User: The target is the ArnR1-like winged helix-turn-helix domain-containing protein from Stygiolobus.

Target sequence: MTKKRSTAEIIYSILNACRERTNKTKIMYASALNFAELKKYLDILVKSGYLKEENEGKNSYYVISESGNRLLQILEKYVHLLHEKEELESQLGDVLSKFRE

Starting minibinder: PEYNPNLSVDDQFLVLHDAIAAGEISPRGLRQYRRAAERHERQYLREGDADNLFIARMALRAIDQYEAQ

This is the structural model for those sequences.
């Protein structure tokens, strides 16, 4: 069974993709979301001030805001710690399973 | 869903992407999306619009892959 991503990991992938100005299609591929899911995240992130939406005619572009960049720094640390925890759990799993009933 | 020329190229592709994944696109609708993506590729290549050119090419690739199943 594939591991399900946390909301924090999803937000990390979106903000990371928006370090440079980009469009929804590129964000969708970077975040591995479908369009319906992506719309929900983008709406919240823009309304919360973490992303800026820039319109040029019919085209919409997204770029990380200053506050979004601060959040991204926190998320980078969080995702890194999560992966380290998972690695340690994997290393311990063999040992710990020997002590379960 | 029907092809909607009033959407941005970005939104047109995103609608197409989800419709293909759900199996909710007719052969007629798929032809409409293909014709539009081909026009957009020619237009954006001529205009030097790298972002929309990328999207048009992704649409054509998605349609080709779907038809090859």
């Amino acid at each position: 069974m594939t591991k399900k991503r946390s909301t924090a990991e999803i937000i990390y992938s979106i903000l990371n993709a928006c370090r440079e100005r980009t469009n929804k299609t590129k964000i969708m591929y970077a975040s591995a979301l479908n369009f319906a899911e992506l719309k929900k995240y983008l709406d919240i992130l823009v309304k919360s001030g973490y992303l800026k939406e820039e319109n040029e005619g019919k085209n919409s572009y997204y770029v990380i805001s200053e506050s979004g960049n601060r959040l991204l720094q926190i998320l980078e640390k969080y995702v890194h710690l999560l992966h380290e925890k998972e690695e340690l759990e994997s290393q311990l799993g063999d040992v710990l399973s020997k002590f379960r009933e | 869903p029907e092809y909607n020329p009033n959407l941005s190229v970005d939104d047109q592709f995103l609608v197409l992407h989800d419709a293909i994944a759900a199996g909710e696109i007719s052969p007629r609708g798929l032809r409409q999306y293909r014709r539009a993506a081909e026009r957009h590729e020619r237009q954006y290549l001529r205009e030097g619009d790298a972002d929309n050119l990328f999207i048009a090419r992704m649409a054509l690739r998605a349609i080709d892959q779907y038809e090859a199943q």

Expert: All structures and binding outcomes here are computed predictions, not measurements.

User: If Asp51Glu and Ile55Met go into the binder, is the complex more or less stable?

Expert: Less stable, as predicted, so the starting design is the current lead. In its third helix, Asp51 forms a salt bridge with target Lys26 and Ile55 rests against target Thr25. Both replacements are longer, but the variant has no reliable placement to show which matters.

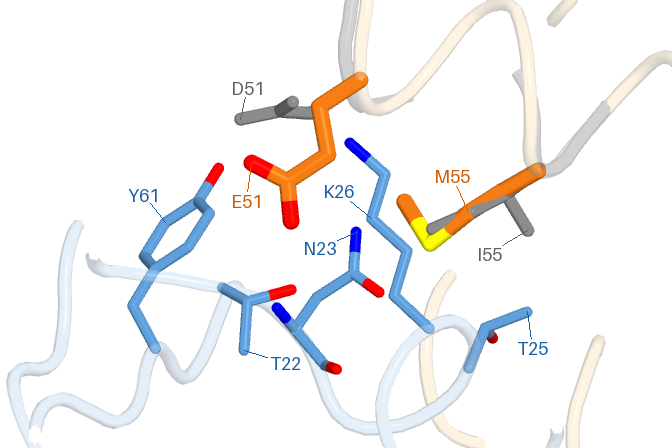
Asp51Glu and Ile55Met overlaid on the lead's pose near target Thr25 and Lys26, with old side chains gray, new ones orange and target residues blue. Only one of the repeated predictions is pictured each time, with dashes for its possible hydrogen bonds; the discussion ignores those that don't recur across predictions.

User: What's the binding verdict on Pro1Val with Leu14Phe?

Expert: Unfavorable: weaker predicted binding. Binder Pro1 has no lasting target contact, while Leu14, in the first helix, nestles among target Lys24, Met28 and Phe35. A phenyl ring may fit poorly there, though the new contacts are uncertain.

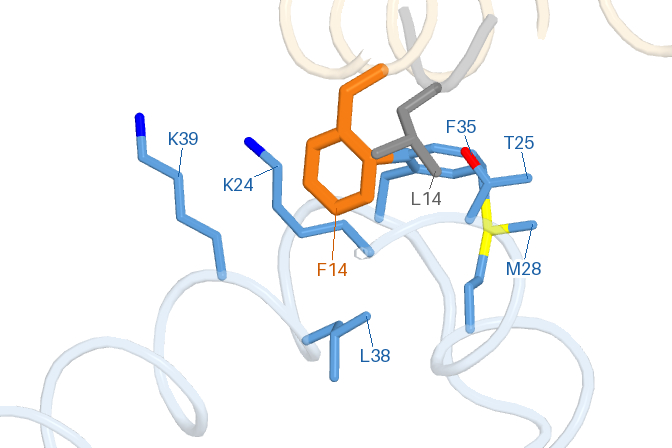
Leu14Phe beside target Lys24, Met28 and Phe35.

User: Give me a call on Asp11His, Asp18Ile and Ile55Glu: keep, cut, or indifferent?

Expert: Cut; modelled binding worsens sharply. Binder Asp11 pairs with target Lys24, and binder Asp18 hydrogen-bonds to the backbone of target Phe35 and Ala36. Removing both carboxylates probably costs those interactions, while Ile55Glu puts a charge at a packing contact.

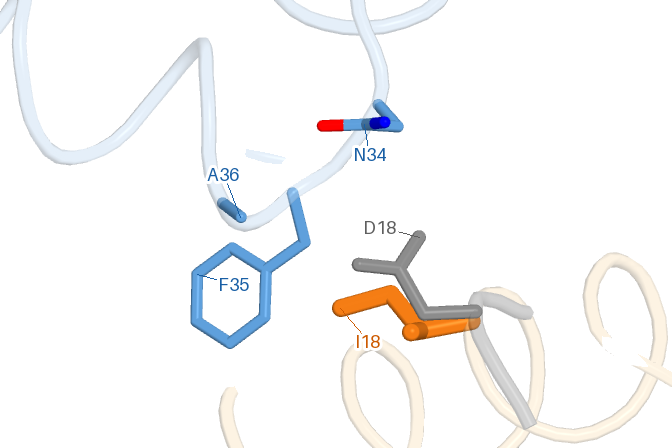
Asp18Ile overlaid on the lead's pose near target Phe35 and Ala36.

User: Is Asp10Trp with Val15Phe predicted to improve on the current lead?

Expert: No, a large step backward. Binder Asp10 hydrogen-bonds to the backbone of target Lys24 and Thr25, and to the Thr25 side chain, a network tryptophan is unlikely to reproduce. Val15Phe also adds bulk where the binder only grazes target Phe35.

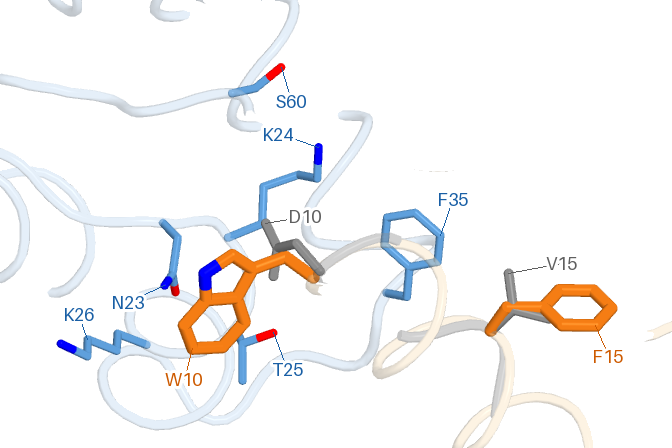
Asp10Trp and Val15Phe overlaid on the lead's pose near target Lys24, Thr25 and Phe35.

User: So if I introduce Asp18Asn and Phe54Ile, does binding go down?

Expert: Yes, it is expected to drop steeply. Asparagine keeps the size of binder Asp18 but loses its charge, perhaps weakening the hold on the target backbone. Phe54Ile also removes a ring lying against target Lys26, so either edit could be responsible.

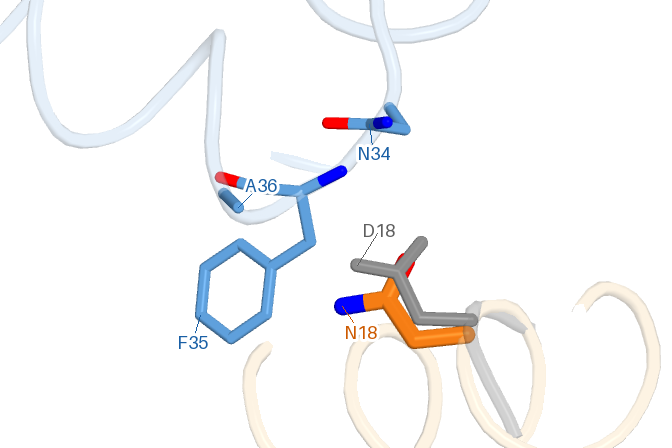
Asp18Asn overlaid on the lead's pose near target Asn34, Phe35 and Ala36.

User: With Leu7Phe and Leu14Tyr, would the complex be more or less stable?

Expert: Much less stable, by prediction. Binder Leu7, in the opening loop, only brushes target Lys58. I suspect Leu14Tyr more, since it brings a bulky ring and a hydroxyl to the greasy surface of target Met28 and Phe35.

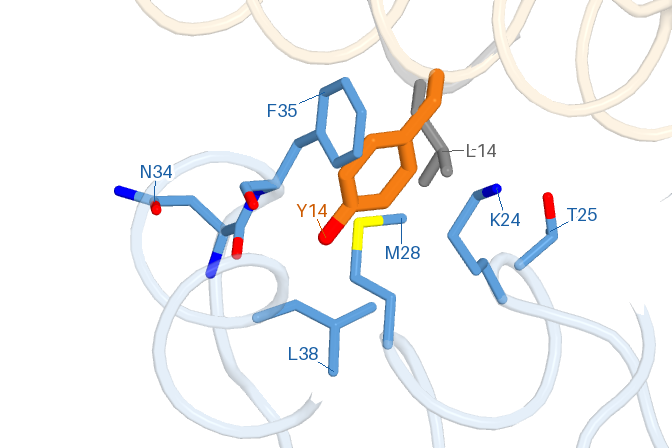
Leu14Tyr overlaid on the lead's pose near target Met28 and Phe35.

User: What's the verdict on Asp10Tyr, Asp18Ala and Asp51Glu?

Expert: Unfavorable: far weaker computed binding. The binder gives up both aspartates that grip the target backbone, which plausibly matters more than lengthening the acid facing target Lys26. No dependable bound structure emerges to confirm that.

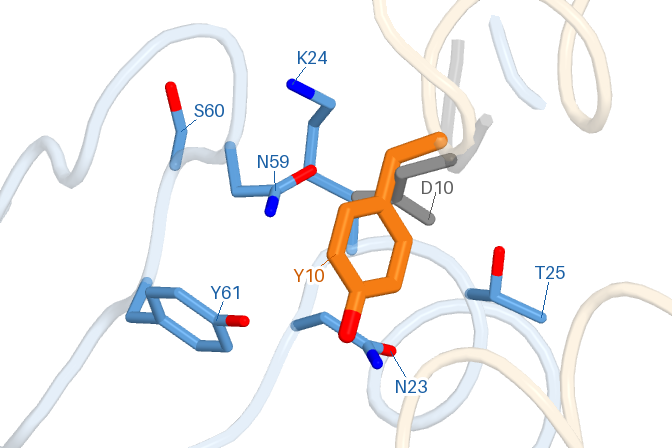
Asp10Tyr overlaid on the lead's pose near target Asn23, Lys24 and Thr25.

User: Asp10Asn with Leu14Phe: keep, cut, or indifferent?

Expert: Cut; predicted binding is much worse. At binder position 10, asparagine swaps an accepting oxygen for a donor group, likely a poor match for the target's backbone NH groups. Phenylalanine may separately crowd the spot that leucine fills.

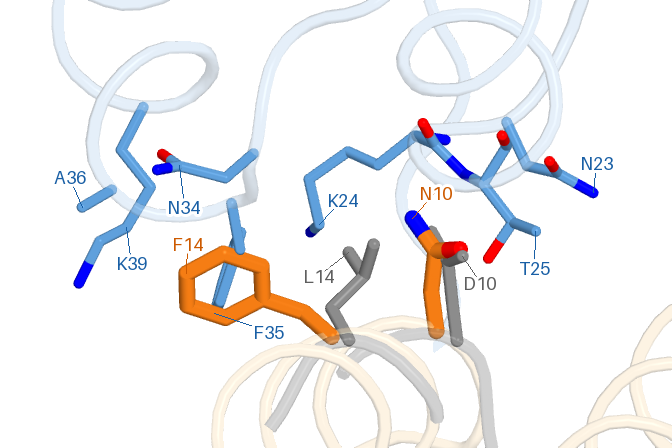
Leu14Phe and Asp10Asn overlaid on the lead's pose near target Lys24, Thr25 and Phe35.

User: Is the variant with Ser8Asp, Phe13Arg and Leu14Ala predicted to be an improvement?

Expert: No, a major setback. Binder Phe13 lies against target Thr25 and Tyr29. Making it charged while shortening neighboring Leu14 probably strips away much of the first helix's hydrophobic contact. The effect of changing binder Ser8, beside target Lys58, cannot be separated out.

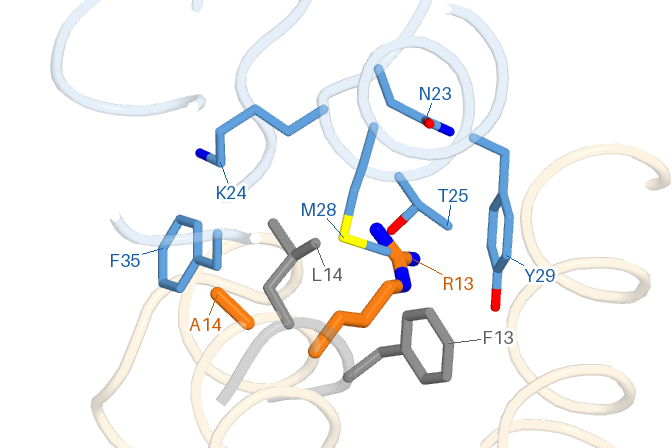
Leu14Ala and Phe13Arg overlaid on the lead's pose near target Thr25, Met28 and Tyr29.

User: If I introduce Asp51Asn, Ile55Tyr and Met58Tyr, does binding go down?

Expert: Yes, modelled binding falls a long way. In the current lead, these third-helix positions meet target Lys26, Thr25 and Tyr29, respectively. Asparagine cannot make the salt bridge, and two tyrosines may be too bulky for this face.

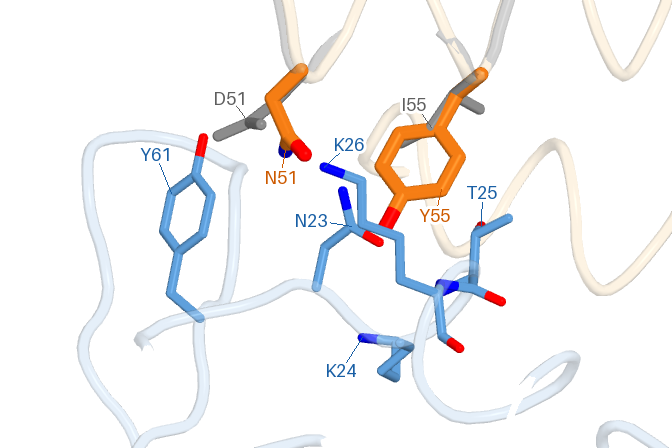
Ile55Tyr and Asp51Asn overlaid on the lead's pose near target Thr25 and Lys26.

User: Would Val15Tyr and Asp18Ser make the complex more or less stable?

Expert: Less stable, in the prediction. Serine can hydrogen-bond, but it is neutral and shorter than aspartate, so it may not reach the backbone of target Phe35 and Ala36. Where the new tyrosine settles is unclear.

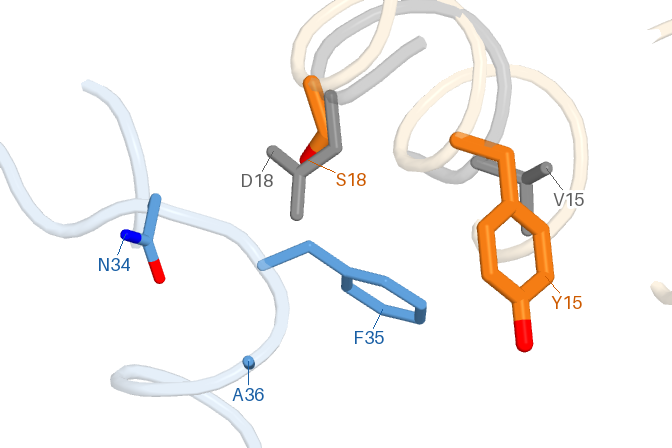
Asp18Ser and Val15Tyr beside target Asn34, Phe35 and Ala36.

User: What's the binding verdict on Leu7Phe with His17Pro?

Expert: Unfavorable: much weaker expected binding. Binder His17 leans on target Met28 from within the first helix. Proline lacks the backbone NH that a helix uses, so it may both lose that contact and displace neighboring Asp18.

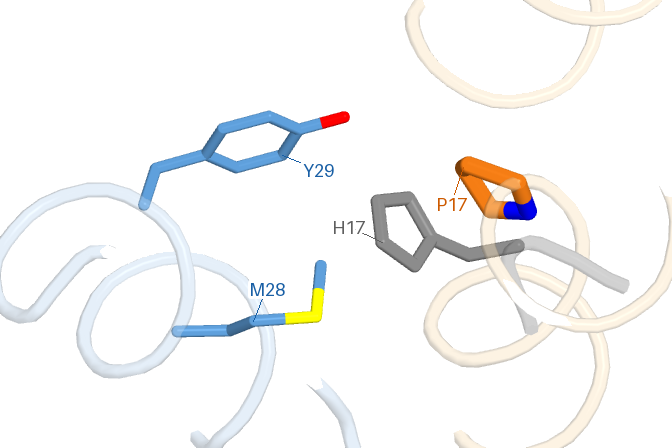
His17Pro overlaid on the lead's pose near target Met28 and Tyr29.

User: Your call on Ser8Glu with Asp51Gly: keep, cut, or indifferent?

Expert: Cut; computed binding worsens greatly. Glycine removes the salt bridge to target Lys26 and may loosen the binder's third helix. Glutamate could in principle pair with target Lys58, but there is no trustworthy structure showing that.

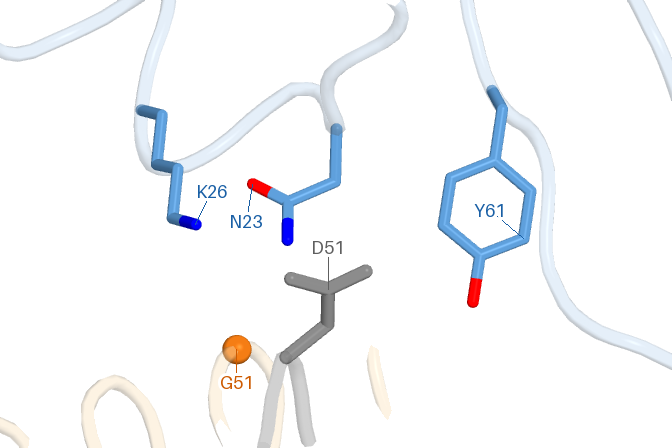
Asp51Gly overlaid on the lead's pose near target Asn23, Lys26 and Tyr61.

User: Is Asp11Gln with Asp18Phe predicted to beat the current lead?

Expert: No, it falls far behind. Glutamine has no charge to offer target Lys24, and a phenyl ring cannot replace the hydrogen bonds to target Phe35 and Ala36. Extra hydrophobic surface seems a poor substitute for these acids.

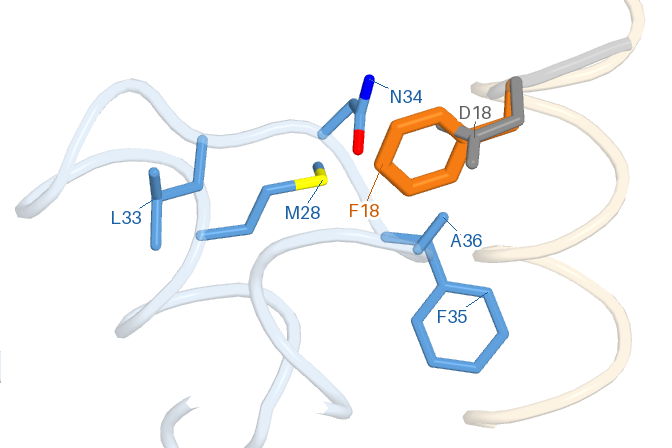
Asp18Phe overlaid on the lead's pose near target Asn34, Phe35 and Ala36.

User: So with Asn6Tyr, Ser8Asp and Asp51Tyr, does binding go down?

Expert: Yes, predicted binding drops heavily. The first two edits alter the binder loop beside target Lys58, and the third replaces the partner of target Lys26 with a large neutral ring. The lost charge pair is one plausible cause.

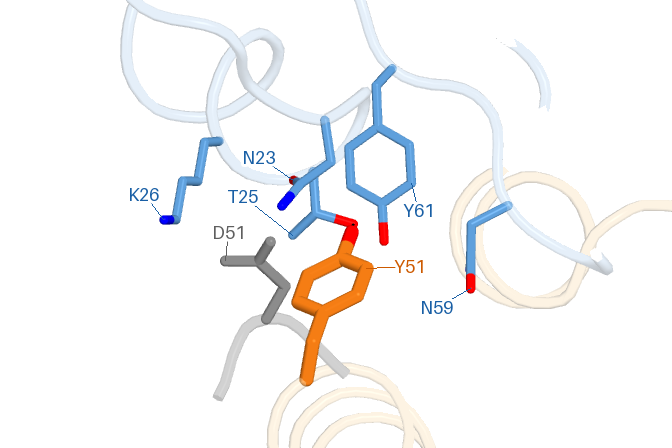
Asp51Tyr beside target Asn23, Lys26 and Tyr61.

User: If Leu7Asp and Asp10Glu go in, is the complex more or less stable?

Expert: Far more stable, as modelled, and this variant becomes the current lead. Binder Glu10 keeps aspartate's hydrogen bonds to target Lys24 and Thr25, while binder Asp7, like leucine, only skims target Lys58. The backbone hydrogen bond to that lysine shifts from binder Pro5 to Asn6, and binder Asn52 gains a hydrogen bond to target Asn59.

A longer acid may let the binder settle better with its anchor intact, and negative charge near the lysine may help. Neither edit can be credited alone.

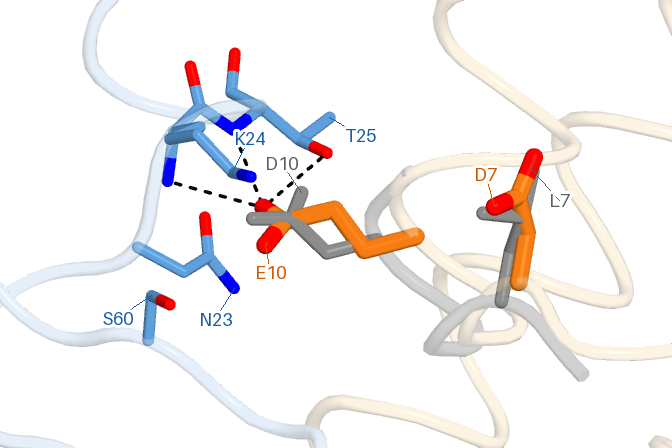
Asp10Glu and Leu7Asp with target Asn23, Lys24, Thr25 and Ser60.

User: What's the verdict on adding Arg46Ala and Asp51Glu?

Expert: Favorable: stronger predicted binding, so both join the current lead. Binder position 51 trades its salt bridge with target Lys26 for hydrogen bonds to target Asn23 and Tyr61, and also rests against that tyrosine. The bond from binder Asn52 is lost. Position 46, in the binder's second helix, has no stable target contact before or after.

Asp51Glu also appears in two losing variants, so its extra reach may help only in some settings, or Arg46Ala may contribute indirectly.

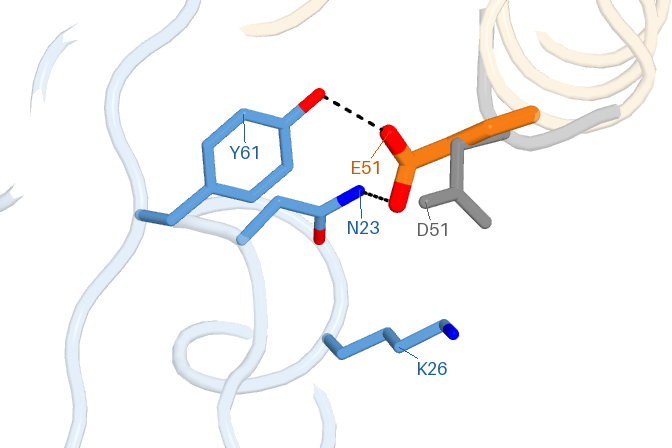
Asp51Glu beside target Asn23, Lys26 and Tyr61.

User: Give me a call on Pro1Val, Asn6Asp and Met58Ala: keep, cut, or indifferent?

Expert: Cut; expected binding is far worse. Binder Met58 touches target Thr25 in the current lead. Alanine loses that contact, and binder Leu14 also loses touch with the same threonine. Binder position 1 still has no regular contact, and position 6 keeps its backbone bond to target Lys58, so lost packing seems the likeliest cause.

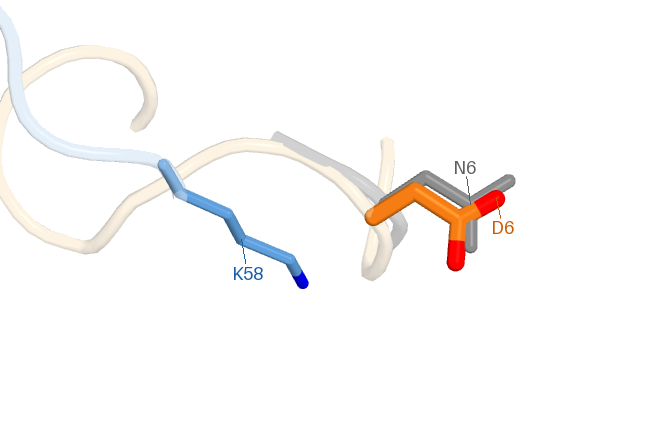
Asn6Asp beside target Lys58.

User: Is the variant with Tyr3Phe, Asn6Asp and Tyr44Leu predicted to improve on the current lead?

Expert: Yes, an improvement, and all three edits carry forward. Binder Asp6 retains the backbone bond to target Lys58, while binder positions 3 and 44 make no persistent target contact either way. Binder Glu51 gains a salt bridge with target Lys26 and lets go of target Tyr61.

Added negative charge may suit this lysine-rich surface, but Asn6Asp is also in the previous, losing variant, and the contacts do not clearly explain the gain.

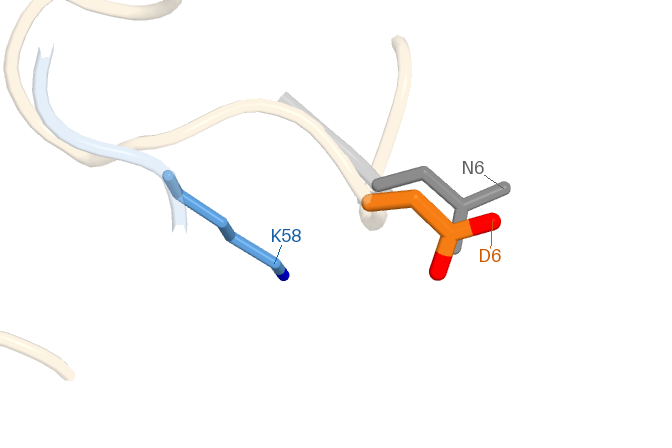
Asn6Asp with target Lys58.

User: Which design is best overall?

Expert: The current lead, carrying Tyr3Phe, Asn6Asp, Leu7Asp, Asp10Glu, Tyr44Leu, Arg46Ala and Asp51Glu. It is predicted to bind far better than the start, with a confidently modelled interface.

Final sequence: PEFNPDDSVEDQFLVLHDAIAAGEISPRGLRQYRRAAERHERQLLAEGDAENLFIARMALRAIDQYEAQ

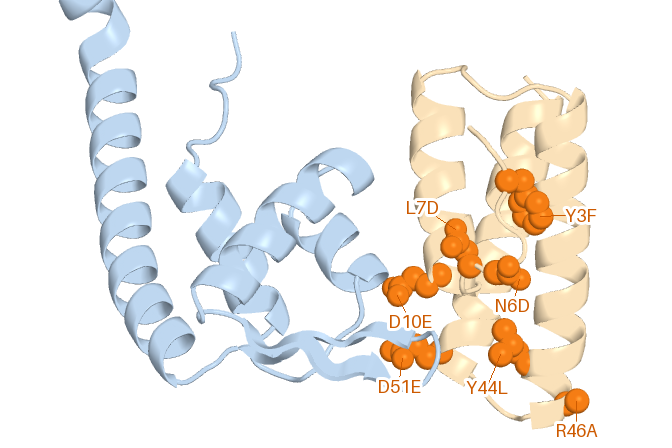
The final complex, with the target pale blue, the binder pale orange and side chains that differ from the start as orange spheres.

User: What does this target want from a binder?

Expert: The predictions favor a first helix with acids flanking a hydrophobic middle. Binder Glu10 holds the backbone of target Lys24 and Thr25, binder Asp11 pairs with target Lys24, and binder Asp18 holds the backbone of target Phe35 and Ala36. Between them, binder Phe13, Leu14, Val15 and His17 cover target Thr25, Met28, Tyr29 and Phe35. At the edges, the favored design has an acidic loop, with Asp6 and a small Ser8 meeting target Lys58, and binder Glu51 reaching target Asn23 and Lys26.

Because the edits all come in groups, rules for single positions are inferences. In the binder, the predictions disfavor removing the acids at 10, 11, 18 or 51, replacing Leu14 with a ring or alanine, and putting arginine at 13, an aromatic at 15 or proline at 17. They also favor leaving Phe54, Ile55 and Met58 alone, although these are not among the final design's main contacts.